# An antibody Fv against a Paraburkholderia response regulator

Our target is a response regulator from Paraburkholderia, possibly one domain of it: MLVADDDENGGGALAAYLSLEDMEARAVKSCDEALMVCAAWQPDVTVLDIMMPVYDGFHTARELRKRFDRDLAIVAYTATDSVFVRANPAGALFDAYCQKGTAPAHLVKFLYRLLKKEDGARHGGP

We start from an antibody Fv, with heavy (HC) and light (LC) chains: VH: EVQLVQSGAEVKKPGESLKISCKGSGYTFTNHRIAWVRQMPGKGLEWMGMINPRPQFSRYSPSFQGQVTISADKSITTAYLQWSSLKASDTAMYYCARIHKGLGNTLDYWGQGTLVTVSS VL: DIVMTQTPLSSPVTLGQPASISCRSSQSLTVYEGHIVLSWLQQRPGQPPRLLIYKGSNRFSGVPDRFSGSGAGTDFTLKISRVEAEDVGVYYCMQTENGKATFGGGTKVEIK

Predicted structure:
Amino acid sequence: MLVADDDENGGGALAAYLSLEDMEARAVKSCDEALMVCAAWQPDVTVLDIMMPVYDGFHTARELRKRFDRDLAIVAYTATDSVFVRANPAGALFDAYCQKGTAPAHLVKFLYRLLKKEDGARHGGP
Amino acid sequence: EVQLVQSGAEVKKPGESLKISCKGSGYTFTNHRIAWVRQMPGKGLEWMGMINPRPQFSRYSPSFQGQVTISADKSITTAYLQWSSLKASDTAMYYCARIHKGLGNTLDYWGQGTLVTVSS
Amino acid sequence: DIVMTQTPLSSPVTLGQPASISCRSSQSLTVYEGHIVLSWLQQRPGQPPRLLIYKGSNRFSGVPDRFSGSGAGTDFTLKISRVEAEDVGVYYCMQTENGKATFGGGTKVEIK
């Protein structure tokens, strides 16, 4: 798992929690860091905060799709309703949406379901 | 012990279809991508593409896009390389290799190779 | 696409003497936090390739310590400190940036 969130404390804490759940997780604070990490270590899923400074989660998703196409699952991780993510033209770049502010255990369950669902299908959709 | 065991040598005519296999064992199959690599007689190595078994997704080198199909069946821990219509220029040795993302995406374990001969 | 250039194309070596193989990439293979996406492969006659070195300088399991890798950025070297008969074969450098692979043209090591 790669967690891209400009909130260093929040992103780092989430990555630490995922690592305790037997997931190999790393946290980055920016689009540039996400792209550099993925160059040498390609995660199965990237959890992107939409609201990041300079280059937001939509831009980051575009760059990841250019390099990896659908070989990388991308989850939008935001405090707002999924309707706002899907209203953006770039919302189609995401495979799924998960709302911030829920317990980390809910994100873990969601990520396991996402990975199991993709076992039988290549047609991920938000 | 990690092993990749490939299907046996094939002798084919131009226009015939072919599907060769690469069975992985000794590791969790869905945790690693599998690459396919071509070696033409007397030549070097060429990356053809890869399969991610989870999510099931194939990526191709531009030179091989539309020329082959890469797939996997995770229930039998097997990756496949497939041609719908072989050409004489497809005569080569074909290797599968496991991608290790923790080691810089290197190709750490290799299959024994499958020789494909296509003669008119 | 990243271009990988190996030299020499052929390296005839006296048994017990060192061999050195160079690899140059068209762009830096030193990426995040100094991570290097450069590997070295050995292909003995009639055999599949096998991994020797990953991340520029790390020996893979079971690889003798006479093999060493060095370099960063665009210039990399594989050295065999004392060539043995079993080291005959073709050696390839390989880059794996963004989960794609590109190979050097190969260097044939043979005993004079």

Numbering runs sequentially along each chain, and residues without an HC or LC label belong to the target. Every structure, and every verdict on whether a mutation helps, hurts or leaves binding alone, is computed rather than measured.

Let's begin with the site. HC Arg33 and HC Arg59 form salt bridges with Asp71, in a target loop, while HC Lys101 pairs with Asp44 in another. HC Arg54 rests against helical Leu115. The light chain covers a largely nonpolar helical patch: Met36, Val37, Ala39 and Ala40. Each variant is made from, and compared with, the best design so far, which we call the parent.

## CDR-H2 and the loop around Asp71

HC R54N/HC F57R/LC E97L comes out about level with the parent in the prediction. In CDR-H2, HC Phe57 lies against Asp69, Arg70 and Asp71. Arginine there adds a salt bridge to Asp95 and a hydrogen bond to the Arg70 backbone, though it approaches the positive Arg65. The shorter HC Asn54 only grazes Leu115, and LC residue 97 stays marginal. Gains and losses may cancel, and we keep the parent.

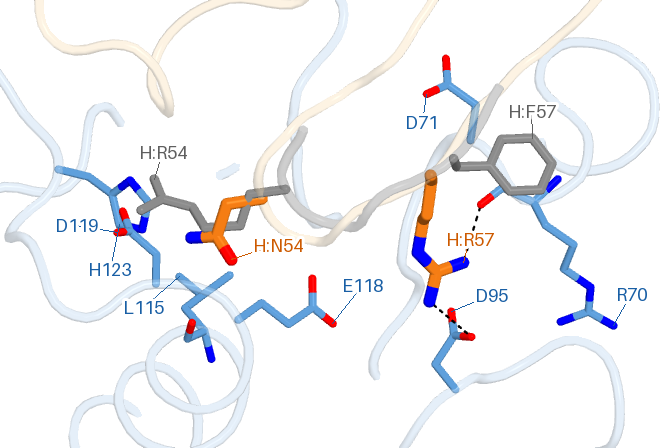
HC F57R and HC R54N, with old side chains gray and new ones orange, near target Arg70, Asp95 and Leu115 in blue. In every panel, a dashed line is a polar contact in that particular model; a bond that most other predictions lack is treated as absent in the text.

HC F57R/HC I99F scores above the parent. HC Arg57 again reaches Asp95, and in CDR-H3, HC Phe99 lies against Gln42, where isoleucine made no lasting contact. HC Arg33 and HC Asn52 pick up Asp44 while releasing the Asp71 backbone. The difference from the previous variant could reflect the added ring or the retention of HC Arg54 and LC Glu97. Both mutations carry forward.

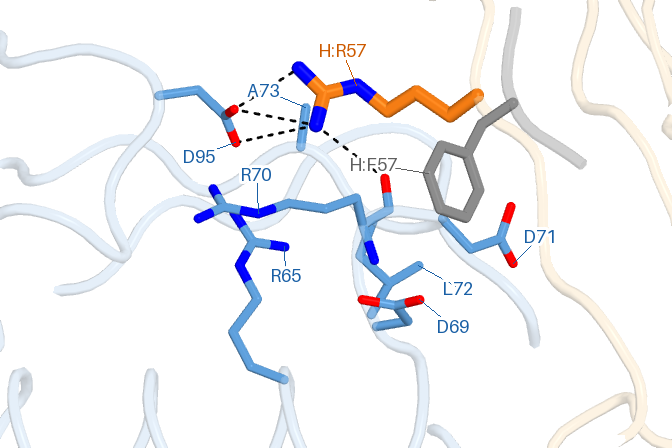
HC F57R among target Arg65, Arg70, Asp71, Ala73 and Asp95.

HC R54K/HC R59Y is predicted to bind far more weakly. In the parent, HC Arg54 touches Leu115 and pairs with Asp119, while HC Arg59 hydrogen-bonds to the Arg67 backbone and lies against Phe68 and Asp71. Lysine keeps the charge with less reach, and tyrosine drops it beside an acidic residue. Either could matter, but the variant cannot be placed reliably on the target, so its contacts are unknown.

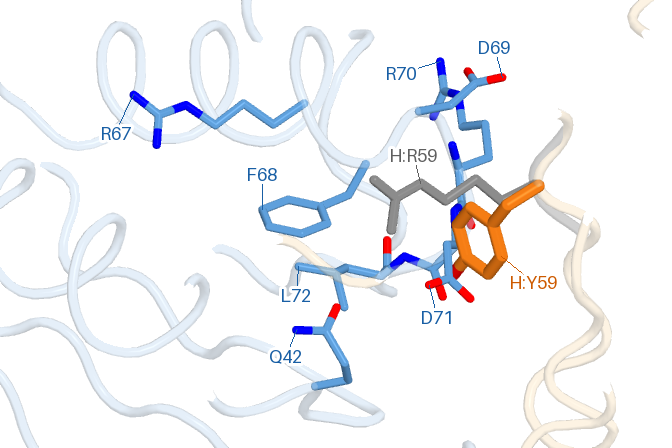
HC R59Y, laid onto the parent's pose, near target Arg67, Phe68 and Asp71.

HC R54N/HC F99T/LC V31A comes out behind in the prediction. All three side chains shrink. HC Asn54 loses the Asp119 salt bridge and most contact with Leu115, HC Thr99 falls short of Gln42, and LC Ala31 in CDR-L1 only brushes Ala39, where valine sat snugly. HC Lys101 regains Asp44, apparently too little to offset the thinner packing.

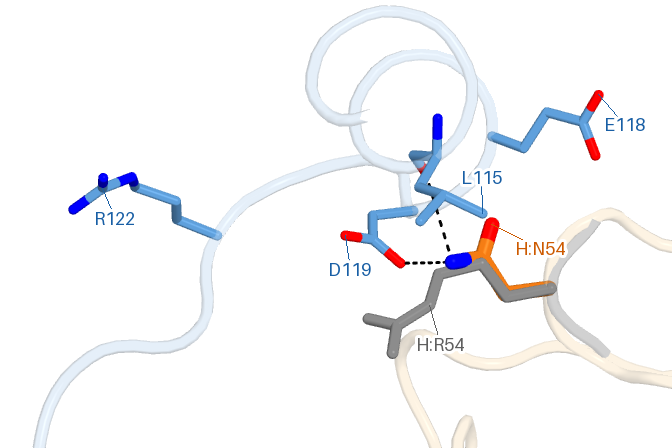
HC R54N beside target Leu115, Glu118 and Asp119.

HC N105R/LC V31I is computed to be strongly unfavorable. The parent's HC Asn105, in CDR-H3, hydrogen-bonds to the Ala39 backbone and sits against Ala40, and LC Val31 also meets Ala39. Larger side chains may not fit so close to the helix, though no dependable complex emerges to show it.

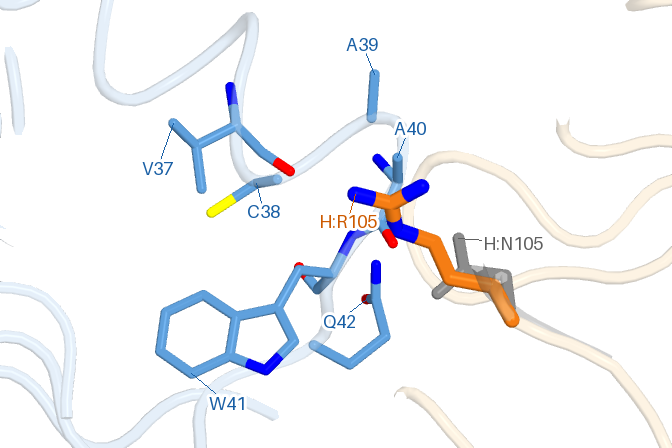
HC N105R, superimposed on the parent's pose, with target Ala39, Ala40 and Trp41.

HC R57N/LC G99Q scores far below the parent. Asparagine cannot reproduce the salt bridge from HC Arg57 to Asp95, and glutamine adds a side chain where LC Gly99, in CDR-L3, skims Ala39 and Gln42. The binding geometry is uncertain, so lost charge pairing and crowding remain guesses.

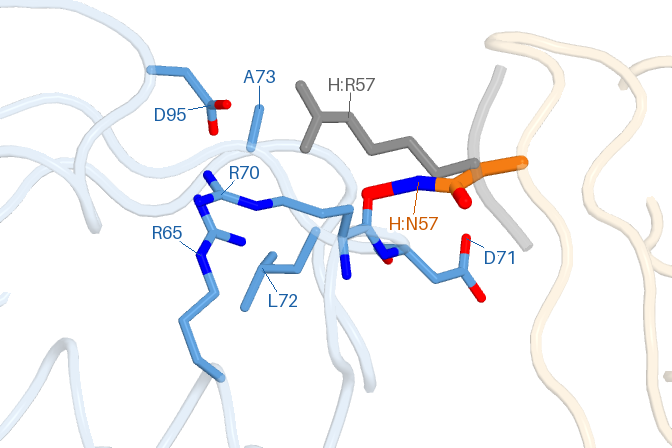
HC R57N near target Arg70, Ala73 and Asp95.

HC P55I/HC R57Y/HC G104E is predicted to bind more weakly. HC Ile55 leaves Leu115, which proline touched. HC Tyr57 hydrogen-bonds to Asp69 but gives up Asp95, and HC Glu104 loses glycine's backbone hydrogen bond with Ala40. The whole Fv shifts, and although HC Arg54 gains Asp44, HC Arg33 lets go of that residue and of the Gln42 and Pro43 backbone. The cost may therefore extend well beyond the mutated positions.

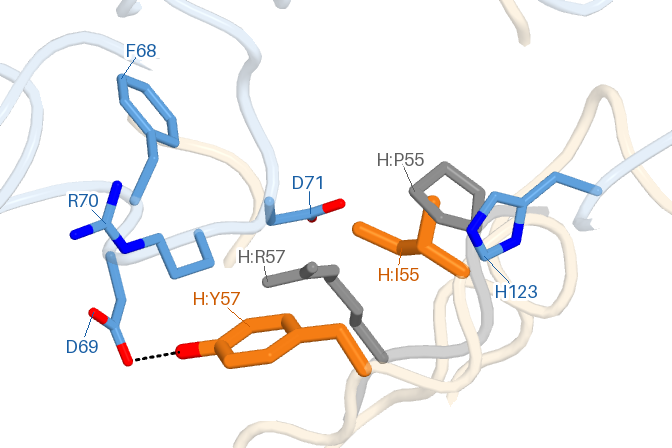
HC R57Y and HC P55I, with the parent laid onto the new pose, near target Asp69, Arg70 and Asp71.

## CDR-H1 and the stretch from Ala39 to Asp44

HC R33N/HC G102L falls far behind in the prediction. Consider what HC Arg33 does from CDR-H1: its long, positive side chain bridges Asp44 and Asp71 and donates hydrogen bonds to the backbone of Gln42 and Pro43. A short, neutral asparagine is unlikely to do all that. Leucine also adds bulk where HC Gly102 passes Glu24, Ala40 and Trp41. No trustworthy pose results, and we cannot separate the two effects.

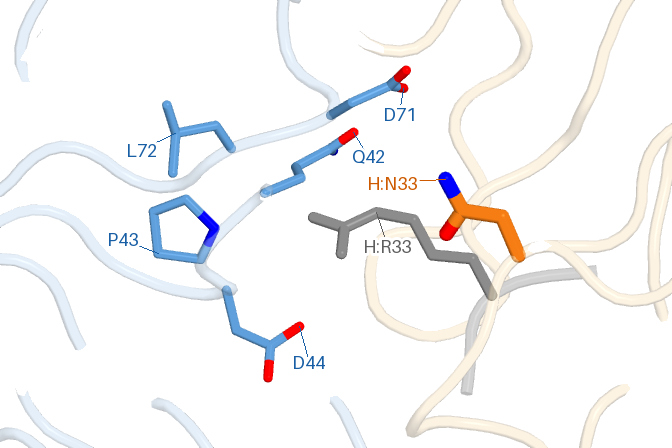
HC R33N with target Gln42, Pro43, Asp44 and Asp71.

HC R33Q/HC P55K/LC N98F is computed to be unfavorable. In a shifted pose, HC Gln33 keeps only a faint touch on Gln42 and Asp71. HC Lys55 trades proline's Leu115 contact for a salt bridge to Asp44 and a hydrogen bond to the Asp71 backbone. LC Phe98 preserves asparagine's backbone hydrogen bond with Ala39 and extends its packing from Phe68 to Leu35, Cys38, Ala39 and Arg67. These additions seem unable to replace the arginine's network.

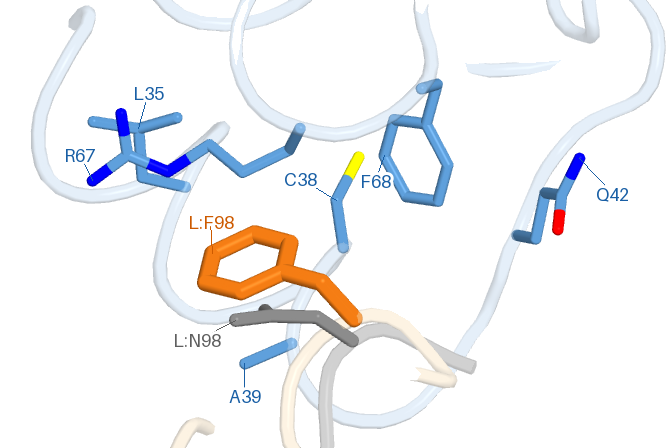
LC N98F among target Leu35, Cys38, Ala39, Arg67 and Phe68.

For HC R33T/HC R57E/HC G102F, predicted binding is much weaker. Threonine removes the charge between Asp44 and Asp71, glutamate puts a negative charge where HC Arg57 paired with Asp95, and a ring replaces glycine near Trp41. Poor charge matching is a plausible reading, drawn from the parent because this variant has no reliable structure on the target.

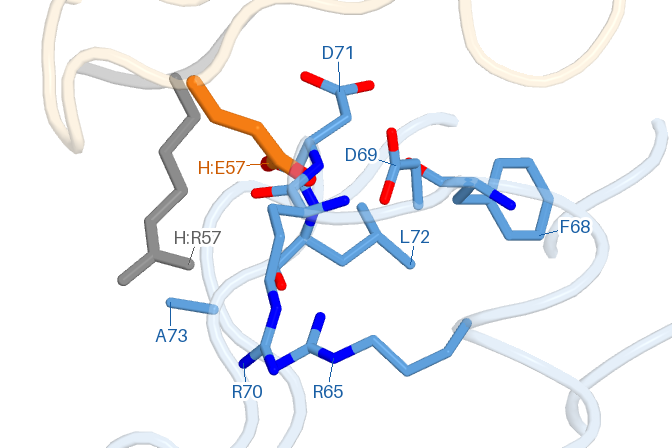
HC R57E, laid onto the parent's pose, near target Arg65, Arg70 and Asp71.

HC R54N/HC N105T scores far below the parent. Its placement is unresolved, but the mutations remove the arginine that meets Leu115 and Asp119 and the asparagine that bonds to the Ala39 backbone. We have seen HC R54N with milder outcomes, which casts suspicion on the short, branched HC Thr105, without isolating it.

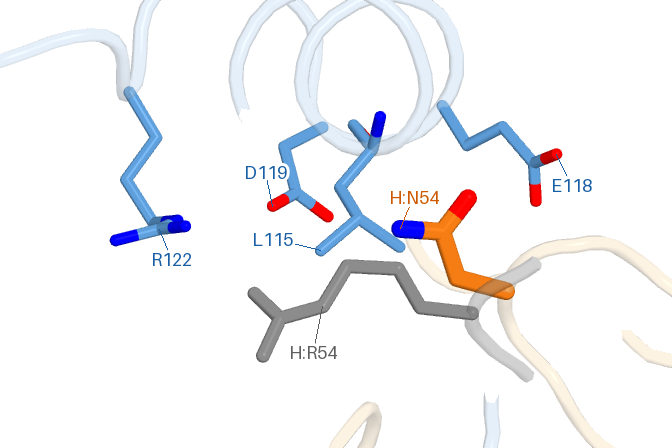
HC R54N, overlaid on the parent's pose, beside target Leu115 and Asp119.

HC G104E/LC V31W/LC G99Y is computed to be highly unfavorable. In the parent, HC Gly104 bonds backbone to backbone with Ala40, LC Val31 rests on Ala39, and LC Gly99 lies close by. Three large replacements may overfill the space around this helix, though the model settles on no clear arrangement.

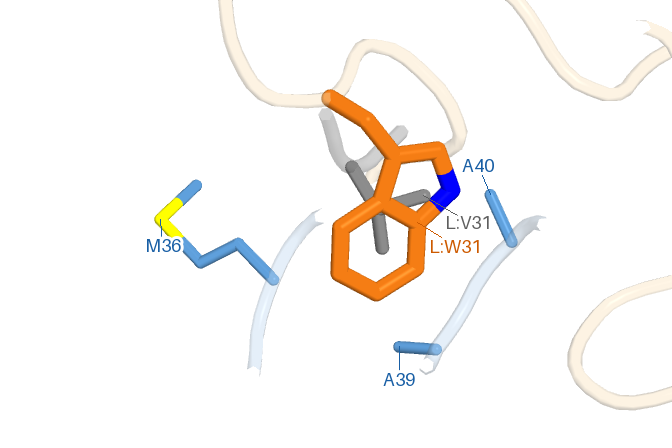
LC V31W next to target Met36, Ala39 and Ala40.

## CDR-H2 and the surface around Asp44

HC R57W/HC S58R/LC E97L comes out ahead in the prediction. HC Trp57 gives up the Asp95 salt bridge, but removes the like charge near Arg65 and spreads its ring over Asp44, Asp71, Leu72 and Ala73. HC Arg58 has no stable partner, where serine grazed Asp71, and LC Leu97 touches Ala39 less than glutamate did. Elsewhere, HC Lys101 gains a salt bridge to Glu24 and HC Arg59 a hydrogen bond to Gln42, while HC Gly104 and LC Val31 loosen from the helix. The ring's packing may help, but the credit belongs to the set, which becomes the parent.

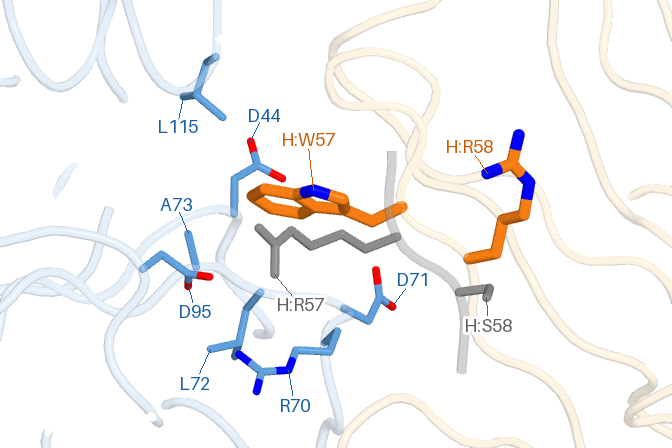
HC R57W and HC S58R near target Asp44, Asp71, Leu72 and Ala73.

HC R33K/HC N105S is predicted to bind far more weakly. Both mutations look conservative. Yet lysine lacks the broad guanidinium group with which HC Arg33 engages both aspartates and the nearby backbone. Serine is shorter than HC Asn105, which now bonds to the backbone of Ala39 and Gln42. With no credible pose to inspect, we can only infer that exact shape matters at one or both positions.

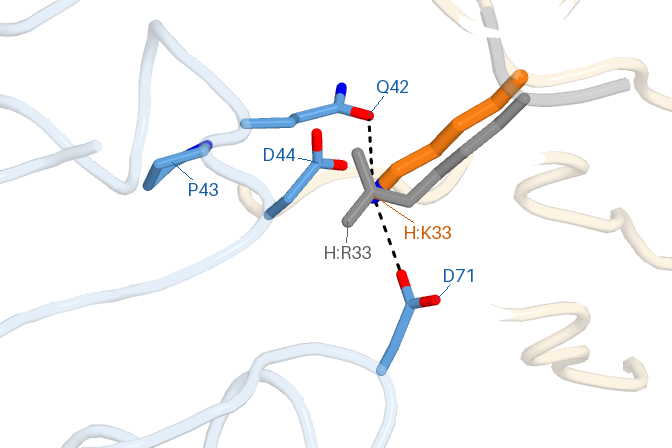
HC R33K among target Gln42, Pro43, Asp44 and Asp71.

HC P55L/HC Q56L/HC W57R scores above the parent. Where proline only brushed Leu115, HC Leu55 settles against Leu114, Leu115 and Asp44, a sensible match between nonpolar side chains. HC residue 56 makes no sustained contact before or after. HC Arg57 recovers Asp95 and the Arg70 backbone, and HC Arg54 gains a salt bridge to Asp44, while HC Arg59 releases Gln42. The leucine packing is an attractive explanation, though no variant tests it alone. We carry all three forward.

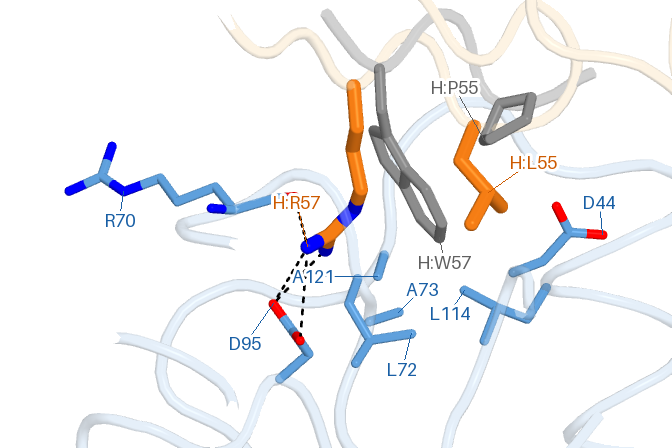
HC W57R and HC P55L with target Asp44, Arg70, Asp95 and Leu114.

## CDR-H3 and CDR-L3 at the helix

HC G104S/LC V31A/LC N98W comes out behind in the prediction. LC Trp98 keeps asparagine's contacts and adds Leu35 and Cys38, LC Ala31 sits more firmly on Ala39 than valine did, and HC Ser104, like glycine, hardly meets Ala40. Meanwhile HC Arg59 gains bonds to Gln42 and Asp71, but HC Phe99 loses Gln42, HC Lys101 loses Glu24, and HC Arg33 loses the Asp71 backbone. Those heavy-chain losses may outweigh the extra packing, though the contacts alone don't settle it.

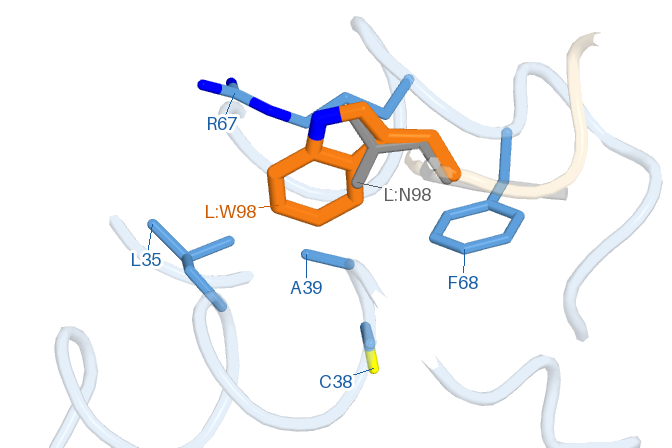
LC N98W among target Leu35, Cys38, Ala39, Arg67 and Phe68.

HC N105R/LC T96P is computed to be strongly unfavorable. Arginine replaces the compact amide that bonds to the target backbone and nestles against Ala40 and Trp41. LC Thr96 scarcely reaches Ala39, but proline could reshape CDR-L3. The complex is too uncertain to tell which matters, and the parent stands.

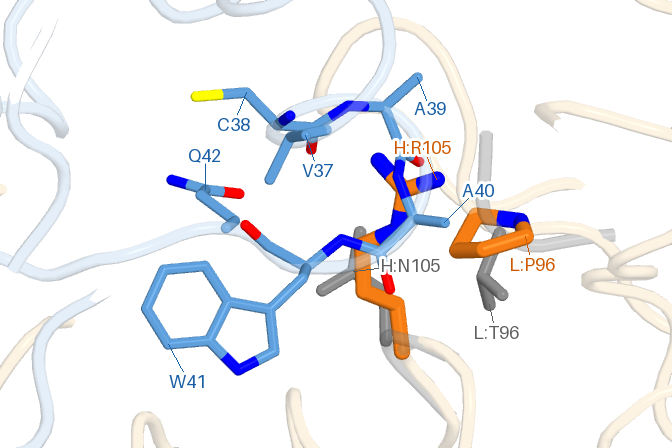
HC N105R and LC T96P, laid onto the parent's pose, near target Ala39, Ala40, Trp41 and Gln42.

## The whole interface

The best design overall carries HC P55L/HC Q56L/HC F57R/HC S58R/HC I99F/LC E97L: VH: EVQLVQSGAEVKKPGESLKISCKGSGYTFTNHRIAWVRQMPGKGLEWMGMINPRLLRRRYSPSFQGQVTISADKSITTAYLQWSSLKASDTAMYYCARFHKGLGNTLDYWGQGTLVTVSS VL: DIVMTQTPLSSPVTLGQPASISCRSSQSLTVYEGHIVLSWLQQRPGQPPRLLIYKGSNRFSGVPDRFSGSGAGTDFTLKISRVEAEDVGVYYCMQTLNGKATFGGGTKVEIK

It scores far above the starting design, and its interface is predicted with moderate confidence.

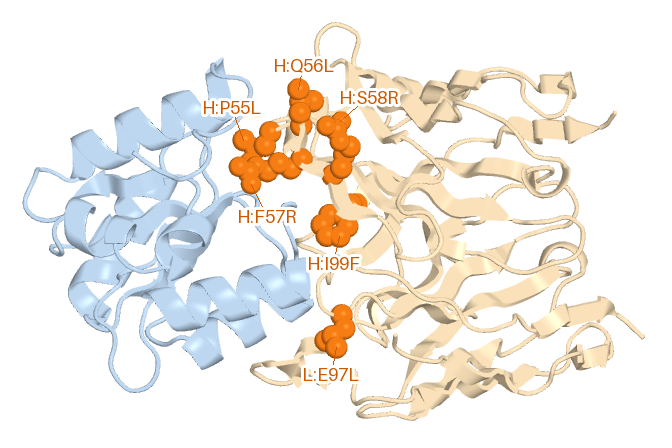
The final complex, with the target pale blue, the binder pale orange and side chains that differ from the start as orange spheres.

So what does this target want? The predictions favor arginines facing its acidic loops: HC Arg33 at Asp71 and the Gln42 and Pro43 backbone, HC Arg54 at Asp44, and HC Arg59 beside Asp71. HC Lys101 adds a charge pair with Glu24. HC position 57 accommodates either arginine reaching Asp95 or tryptophan lying over Leu72 and Ala73. Around this polar core, the favored design packs HC Leu55 against Leu114 and Leu115, HC Phe99 against Gln42, and LC Tyr32 and LC Val37 against the helix. Compact asparagines at HC 105 and LC 98 hold the backbone around Ala39.

As for what to avoid, every variant replacing HC Arg33 or HC Asn105 falls behind in the prediction, even with similar residues. So do those adding bulk at HC 102, HC 104, LC 31, LC 98 or LC 99. These mutations always come in groups, so each positional lesson is an inference, but together the predictions favor long positive side chains at the acidic loops, nonpolar packing at the leucines, and little added bulk around Ala39 and Ala40.